# Designing a minibinder for the USP7 MATH domain

The target is the MATH domain of ubiquitin carboxyl-terminal hydrolase 7 (USP7) from Drosophila melanogaster.

Target sequence: ETTFSFTVENVVQLKSQRLSPPVYVRMLPWRIMVIPNDRALGFFLQCNGENDSPTWSCNAIAELRLKCHKPDAQPFTRARIKHLFYSKENDYGYSNFITWQELKDSEKSYVHNNSITLEVHV

Starting minibinder sequence: QKEREEKIEEAFKIHKFIKRKFPDLKFEKKNKKFFEKLEKVLDKKSEEFFELYKSPFFDEEKIRKFMKEMREVKEKMEKLLQ

In silico complex, binder last:
């Protein structure tokens, strides 16, 4: 089990996919993938995305978390994902993880310095 | 070989469409038993697709059956969106 995070800067102005640096777990590189759409921020977990080989696979269960910057607050999460990762299906997650309205709500404290912090527990 | 690649790519498009939409639909809908059952089906189909992707041999009947089942899942999901 491993937990890693990625801070997305300038999140309100995000126009295209953003991909975190890799974190190696069990010799595979894992990345947080963020994809904006009109209504919501997409949040996905990618495994070994640069390797086209048909020989690898990894079955994983993960929790995708959005940090709340209030002290002792619980992160925003969705149901855990379960996915068989391999070269043709190297990412999985939520296209509508959180709406822009909820993400930008000042009372929710997800945004700090025009940035959010996403975390994956795999 | 070319026919196999075309059929596999077509099956992949349907499968990926479903896998991309499913997590959001599961979260938004309150029919827990339906989505738990569908999740098990999708997990099994992902394993079947991976095995089809790895195989050098063309099994048209397995691919056709897989595509039919995925289209049925897609239709059920689309009805829930309405």
């Amino acid at each position: 089990e491993t937990t890693f995070s990625f801070t997305v800067e300038n999140v309100v102005q995000l126009k295209s996919q953003r991909l975190s640096p890799p974190v190696y777990v069990r010799m595979l590189p894992w990345r947080i993938m963020v994809i904006p759409n009109d209504r919501a921020l997409g949040f996905f977990l990618q495994c070994n995305g640069e390797n086209d080989s048909p020989t690898w696979s990894c079955n994983a269960i993960a929790e995708l978390r959005l940090k709340c910057h209030k002290p002792d607050a619980q992160p925003f999460t969705r149901a855990r994902i379960k996915h068989l990762f391999y070269s043709k299906e190297n990412d999985y997650g939520y296209s509508n993880f959180i709406t822009w309205q909820e993400l930008k709500d000042s009372e929710k404290s997800y945004v700090h310095n025009n940035s959010i912090t996403l975390e994956v527990h795999v | 070989q070319k026919e196999r690649e075309e059929k596999i790519e077509e099956a992949f498009k349907i499968h990926k469409f479903i896998k991309r939409k499913f997590p959001d639909l599961k979260f938004e809908k309150k029919n827990k038993k339906f989505f738990e059952k569908l999740e098990k089906v999708l997990d099994k189909k992902s394993e079947e697709f991976f095995e089809l992707y790895k195989s050098p041999f063309f099994d048209e009947e397995k691919i056709r059956k897989f595509m039919k089942e995925m289209r049925e899942v897609k239709e059920k999901m689309e009805k829930l969106l309405q």

All structures and outcomes here are computed rather than measured, with each prediction judged at the binding interface.

## The binder's first two helices

What does K19→Q do in the binder's helix 1? It is predicted to be neutral. With either the charged lysine or the uncharged glutamine, the binder has no reliable placement on the target, so there are no contacts to compare. The starting design remains the parent sequence.

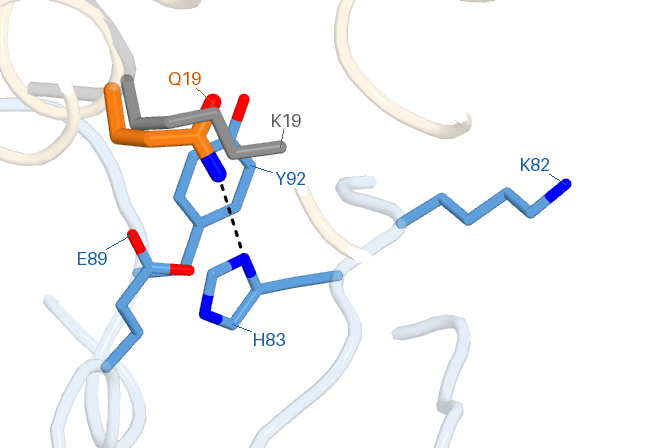
K19→Q with the target's K82, H83, E89 and Y92; in all close-ups the old side chain is gray, the new one orange and the target's residues blue. The close-ups each come from a single predicted structure, whose polar contacts are dashed; the discussion ignores those that don't recur across predictions.

How does F50→L fare in helix 2? Computed binding stays about level. The leucine rests against the target's Y86, where the parent has no dependable contacts, but this brings no clear advantage and the mutation is set aside.

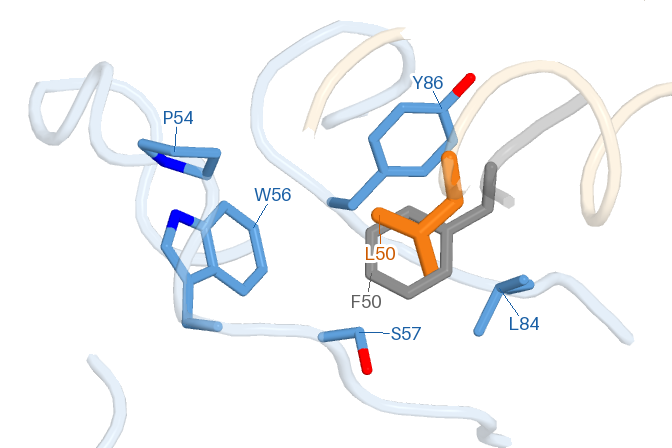
F50→L with the target's P54, S57, L84 and Y86.

What about F49→L, one position earlier? This design is predicted to bind far better and becomes the parent sequence. The binder now has a defined placement, although L49 itself only grazes the target's Y86 and E89. Such light contact hardly explains the gain, but removing a bulky ring may let the helices settle against the target.

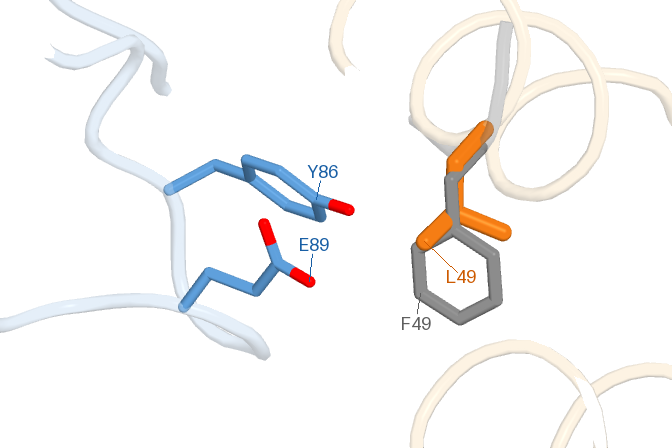
F49→L with the target's Y86 and E89.

## The target's loops around Y86 and N96

What happens with D24→T in helix 1? Computed binding goes down. The aspartate lies against the target's Y94, S95 and N96 and hydrogen-bonds to the backbone of the last two. Threonine only brushes these residues and loses the bonds, perhaps because its short, branched side chain cannot reach the same way. D24 stays.

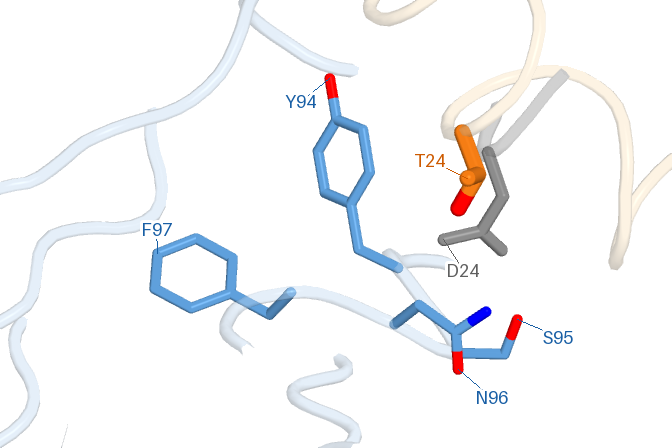
D24→T with the target's Y94, S95, N96 and F97.

How does the binder respond to L49→Y in helix 2? The mutation is predicted to be strongly deleterious. The leucine's light contact with the target's Y86 and E89 gives way to an uncertain placement, as with the original phenylalanine. Both aromatic residues fare poorly, suggesting that a ring is too bulky here, and L49 is kept.

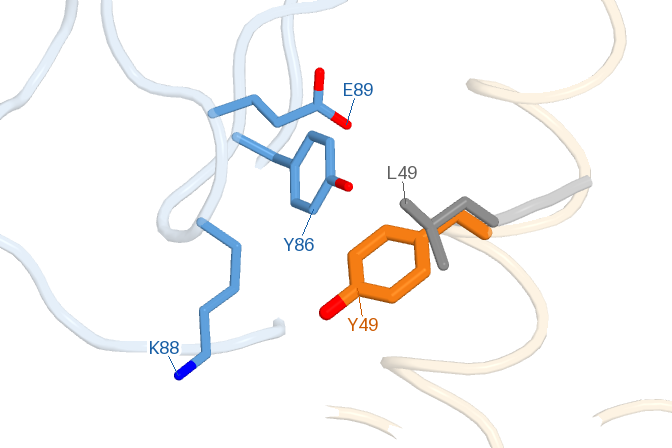
L49→Y with the target's Y86, K88 and E89.

Does E28→D, in a binder loop, make a difference? It is predicted to be neutral. Glutamate skims the target's N96, while the shorter aspartate keeps the charge but makes no consistent contact. This position seems peripheral, and the parent sequence is unchanged.

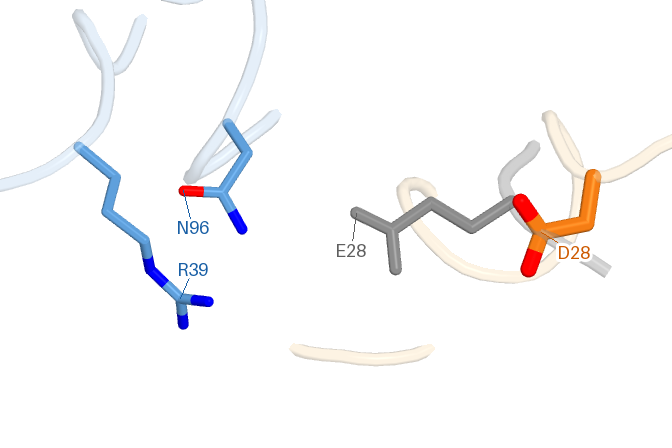
E28→D with the target's R39 and N96.

## Helix 1 and the target's strands and loops

What comes of R20→Y/K26→Q/F27→D, all in helix 1? Computed binding is about the same. Y20 keeps the arginine's contact with the target's F44, but trades its salt bridge to D91 for a backbone hydrogen bond and packing against D91 and Y92. Q26 meets the target's A79, where lysine had no steady partner. D27 stays against the target's R78, as phenylalanine did, adding a salt bridge to it and a hydrogen bond to the A79 backbone.

Elsewhere, the binder's K19 gains bonds to the target's K82 and Y92, while its D24 loses hold of Y94 and S95. Gains and losses may cancel, and the combination is not kept.

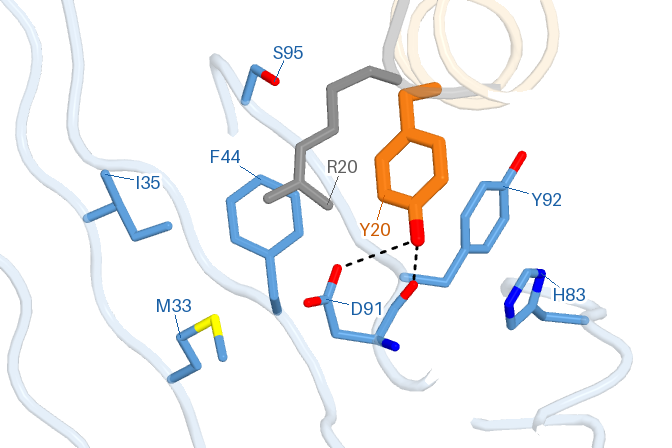
R20→Y with the target's I35, F44, D91, Y92 and S95.

What is the effect of F12→L, earlier in helix 1? It is predicted to be beneficial and joins the parent sequence. Phenylalanine touches the target's Y86, K88 and E89, whereas leucine keeps only K88 and E89. Lost contact does not explain a gain, though a smaller hydrophobic side chain may fit this loop more comfortably.

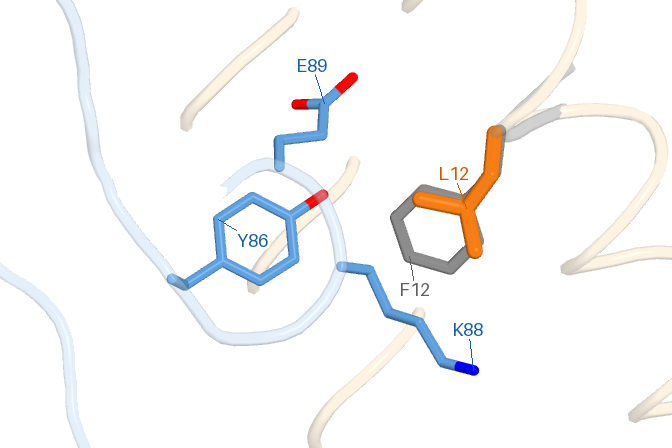
F12→L with the target's Y86, K88 and E89.

How does D24→N/F27→D/F50→L perform across helices 1 and 2? The design is predicted to bind better, and all three mutations are carried forward. N24 preserves the aspartate's hydrogen bonds to the target's S95 and N96 backbone without its charge. D27 again adds a salt bridge to the target's R78 and a bond to the A79 backbone, and also touches Y94. L50 keeps the target's L84 and Y86 but lets go of S57.

In addition, the binder's R20 backbone bonds to the target's S95, and its S46 meets L84. An acid is a natural partner for the positive R78, but no mutation can be credited individually.

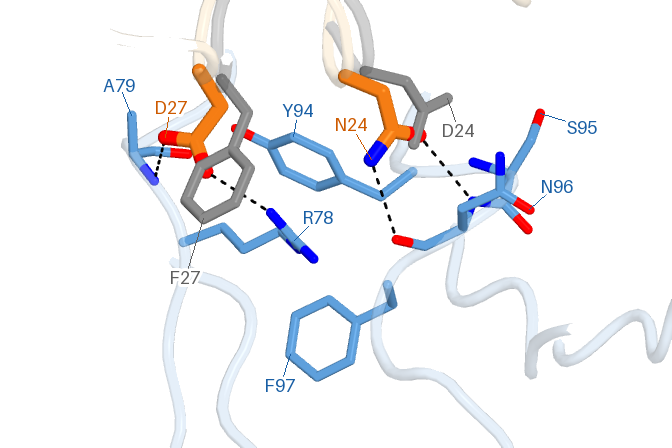
D24→N/F27→D with the target's R78, A79, Y94, S95 and N96.

## Around the target's K82, D91 and Y92

What does R20→Y do by itself in helix 1? Computed binding goes down. Tyrosine keeps the target's F44, adds Y92 and hydrogen-bonds to D91, but the salt bridge to D91 and the backbone bond to S95 disappear. The binder's K19 shifts from the target's H83 to K82 and Y92, and its N24 loses contacts with S95 and N96. Arginine probably suits a site that offers both a ring and an acid, and the earlier neutral combination may have masked the cost of replacing it. R20 stays.

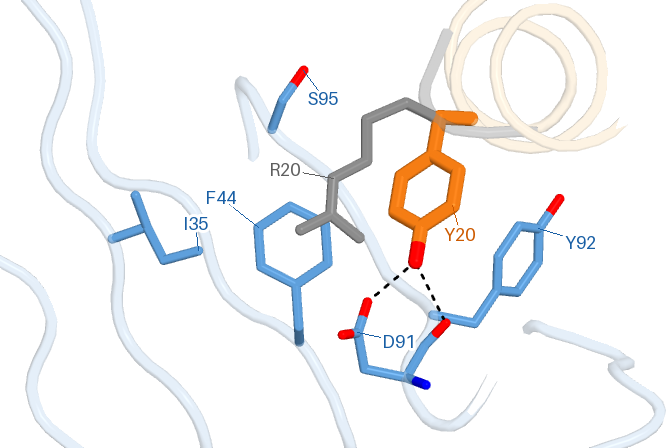
R20→Y with the target's F44, D91, Y92 and S95.

And E39→W in helix 2? It is predicted to be deleterious and is dropped. Glutamate hardly reaches the target's K82, while tryptophan leans on Y92. The binder's K19 gains a backbone bond to that tyrosine, but its R20 and N24 lose their bonds to the target's S95–N96 loop. The large ring may nudge helix 1 out of position.

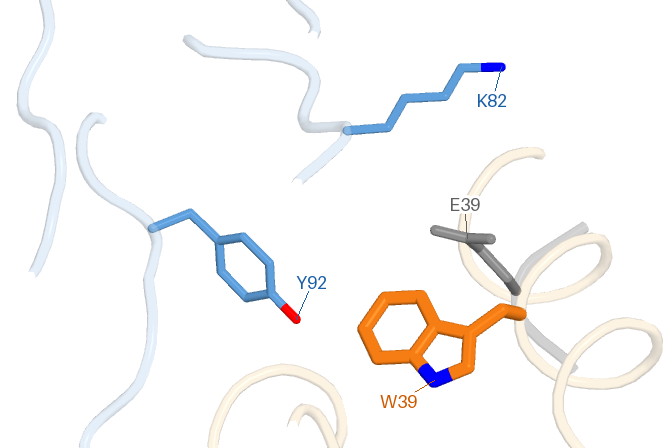
E39→W with the target's K82 and Y92.

What follows from R20→Y/N24→D/E61→K, in helices 1 and 3? The design is predicted to bind worse and is not kept. Y20 again exchanges the salt bridge to the target's D91 for hydrogen bonds. D24 pairs with the target's R78, giving up the asparagine's contacts with Y94, S95 and N96. Binder position 61 has no steady partner with either charge. Since R20→Y is unfavorable alone, the other mutations cannot be blamed, but they do not rescue it.

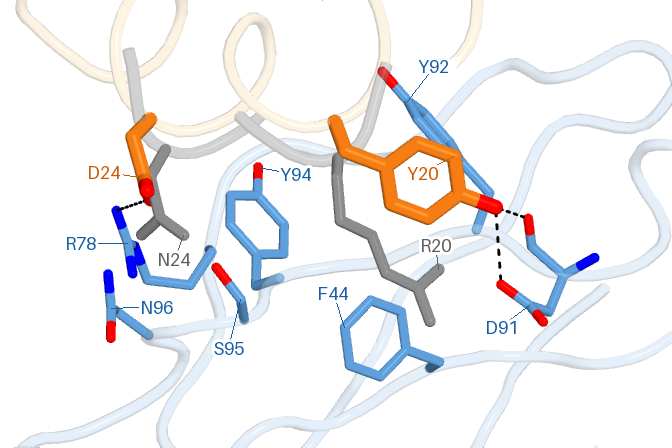
R20→Y/N24→D with the target's F44, R78, D91, Y94, S95 and N96.

Where does F22→W/N24→M/D43→E, in helices 1 and 2, lead? Computed binding falls, so the parent sequence stands. W22 grazes the target's Y92 just as phenylalanine does, and E43 retains the salt bridge to the target's K82 while packing closer. M24 lies against the target's R78 and Y94, but lacks the amide that bonded to the S95–N96 backbone. The binder's R20 loses its bond to that loop too. These losses are a plausible cause, though the mutations are not separated.

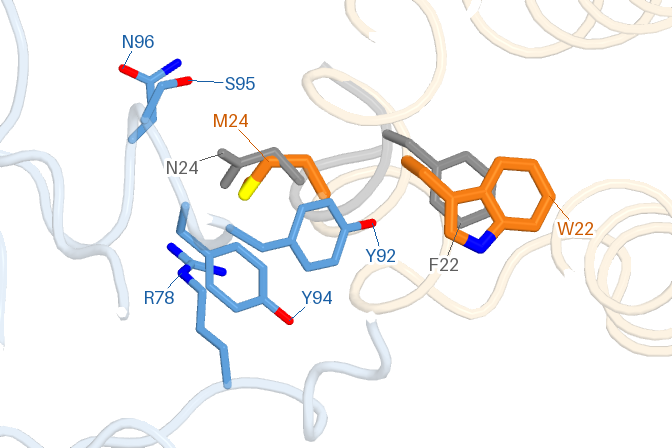
N24→M/F22→W with the target's R78, Y92, Y94, S95 and N96.

How about K19→Y/F22→Y/N24→S, all in helix 1? This combination is predicted to be strongly deleterious and is discarded. Y19 stays against the target's Y92 and bonds to it through its own backbone, but loses the lysine's hydrogen bond to H83. Y22 remains marginal beside the target's Y92. The short S24 only brushes the target's Y94 and N96, and neither it nor the binder's R20 bonds to that loop any longer. Losing polar anchors at separate sites may explain the size of the drop.

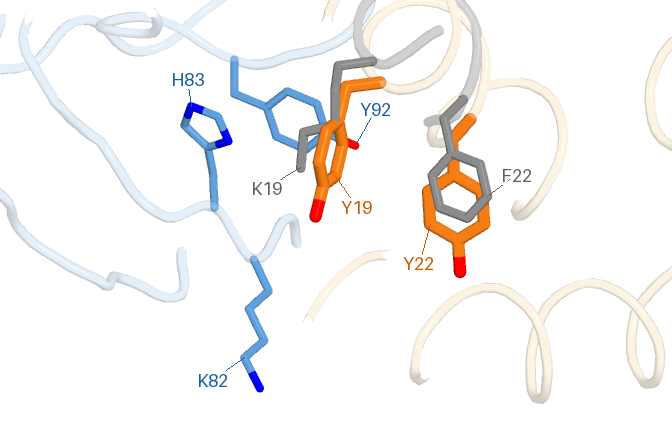
K19→Y/F22→Y with the target's K82, H83 and Y92.

## The target's Y86–E89 loop and adjoining strand

What does H15→R/F22→I/Y53→F bring to helices 1 and 2? The design is predicted to bind far worse and is not carried forward. R15 replaces the histidine's hydrogen bond to the target's E89 with a salt bridge, and I22 still only skims the target's Y92. Lacking tyrosine's hydroxyl, F53 loses the bond to the target's S87, along with contact to P54 and Y86, keeping only K88. The binder's K16 gains a salt bridge to the target's D91, while its D43 loses the one to K82. The hydroxyl is a reasonable suspect, but is never tested alone.

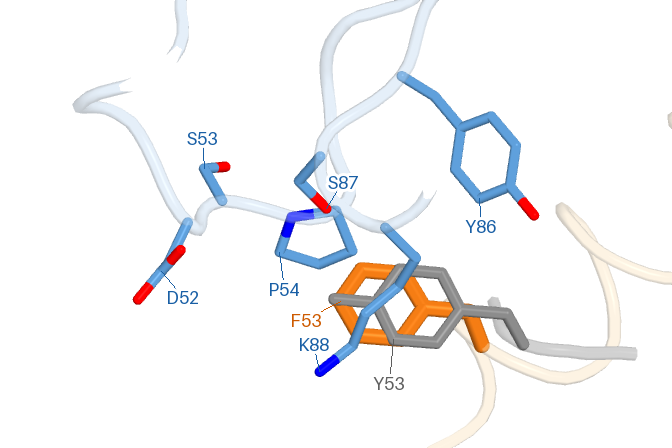
Y53→F with the target's P54, Y86, S87 and K88.

What happens with K16→R/F22→L/P23→T in helix 1? Computed binding goes down, and the parent sequence is retained. R16 pairs with the target's D91, abandoning the lysine's contact with E89 and bond to the K88 backbone. L22 loses even the faint touch on the target's Y92. Proline lies along the target's Y92, G93 and Y94, whereas T23 bonds to Y92 and keeps Y94 but misses G93. The binder's R20 and N24 also lose their bonds to the target's S95, suggesting that together the mutations shift the helix.

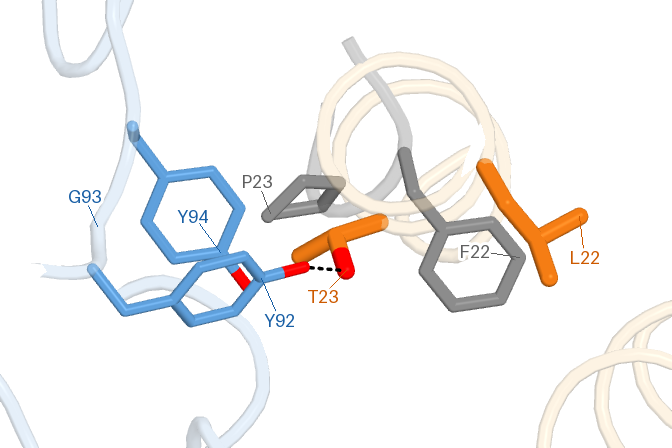
P23→T/F22→L with the target's Y92, G93 and Y94.

How does K16→N fare in helix 1? It is predicted to be deleterious, so K16 stays. Asparagine loses the bond to the target's K88 backbone and scarcely reaches E89. The binder's N24 gains a bond to the target's S95, but its E9, K19 and R20 lose their links to K88, H83 and S95, respectively. Lysine's reach and slender tip probably suit this spot, since arginine, though also long and positive, turns elsewhere.

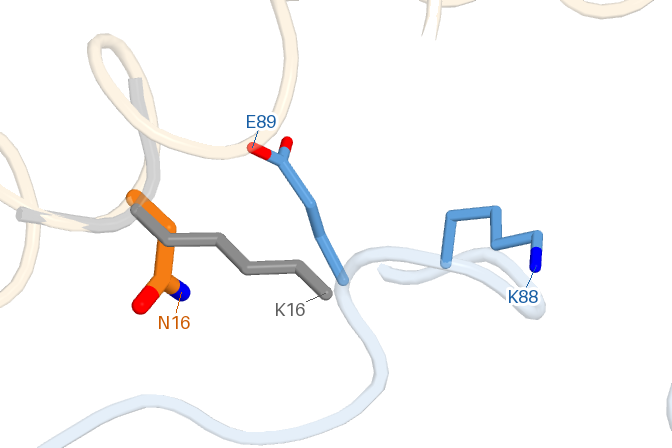
K16→N with the target's K88 and E89.

## What the target wants from a binder

The best design carries F12→L/D24→N/F27→D/F49→L/F50→L. It is predicted to bind far better than the start, with a confidently modelled interface.

Final sequence: QKEREEKIEEALKIHKFIKRKFPNLKDEKKNKKFFEKLEKVLDKKSEELLELYKSPFFDEEKIRKFMKEMREVKEKMEKLLQ

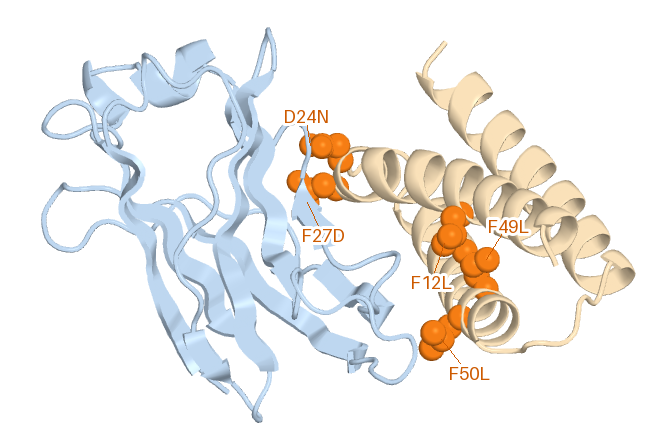
The final complex, with the target pale blue, the binder pale orange and side chains that differ from the start as orange spheres.

Along the binder's helix 1, the predictions favor well-placed polar side chains. E9, H15 and K16 hold the target's K88–E89 loop, with leucine preferred to phenylalanine at binder position 12. K19 bonds to the target's H83, and R20 spans the target's F44 and D91. The compact P23 lies along the target's Y92–Y94 strand, N24 bonds to the target's S95–N96 backbone, and the acidic D27 meets the target's R78.

On helix 2, the favored design pairs D43 with the target's K82, sets S46 and L50 against the target's L84, and uses the ring and hydroxyl of Y53 around the target's Y86 and S87. Evidence for several of these choices comes only from contacts or combined mutations.

The predictions argue most clearly against an aromatic ring at binder position 49, and also against tyrosine at 20, tryptophan at 39, asparagine at 16 and threonine at 24. Above all, they favor side chains that fit without crowding and preserve the hydrogen bonds to the target's loops, even over ones that offer a new salt bridge or a larger surface.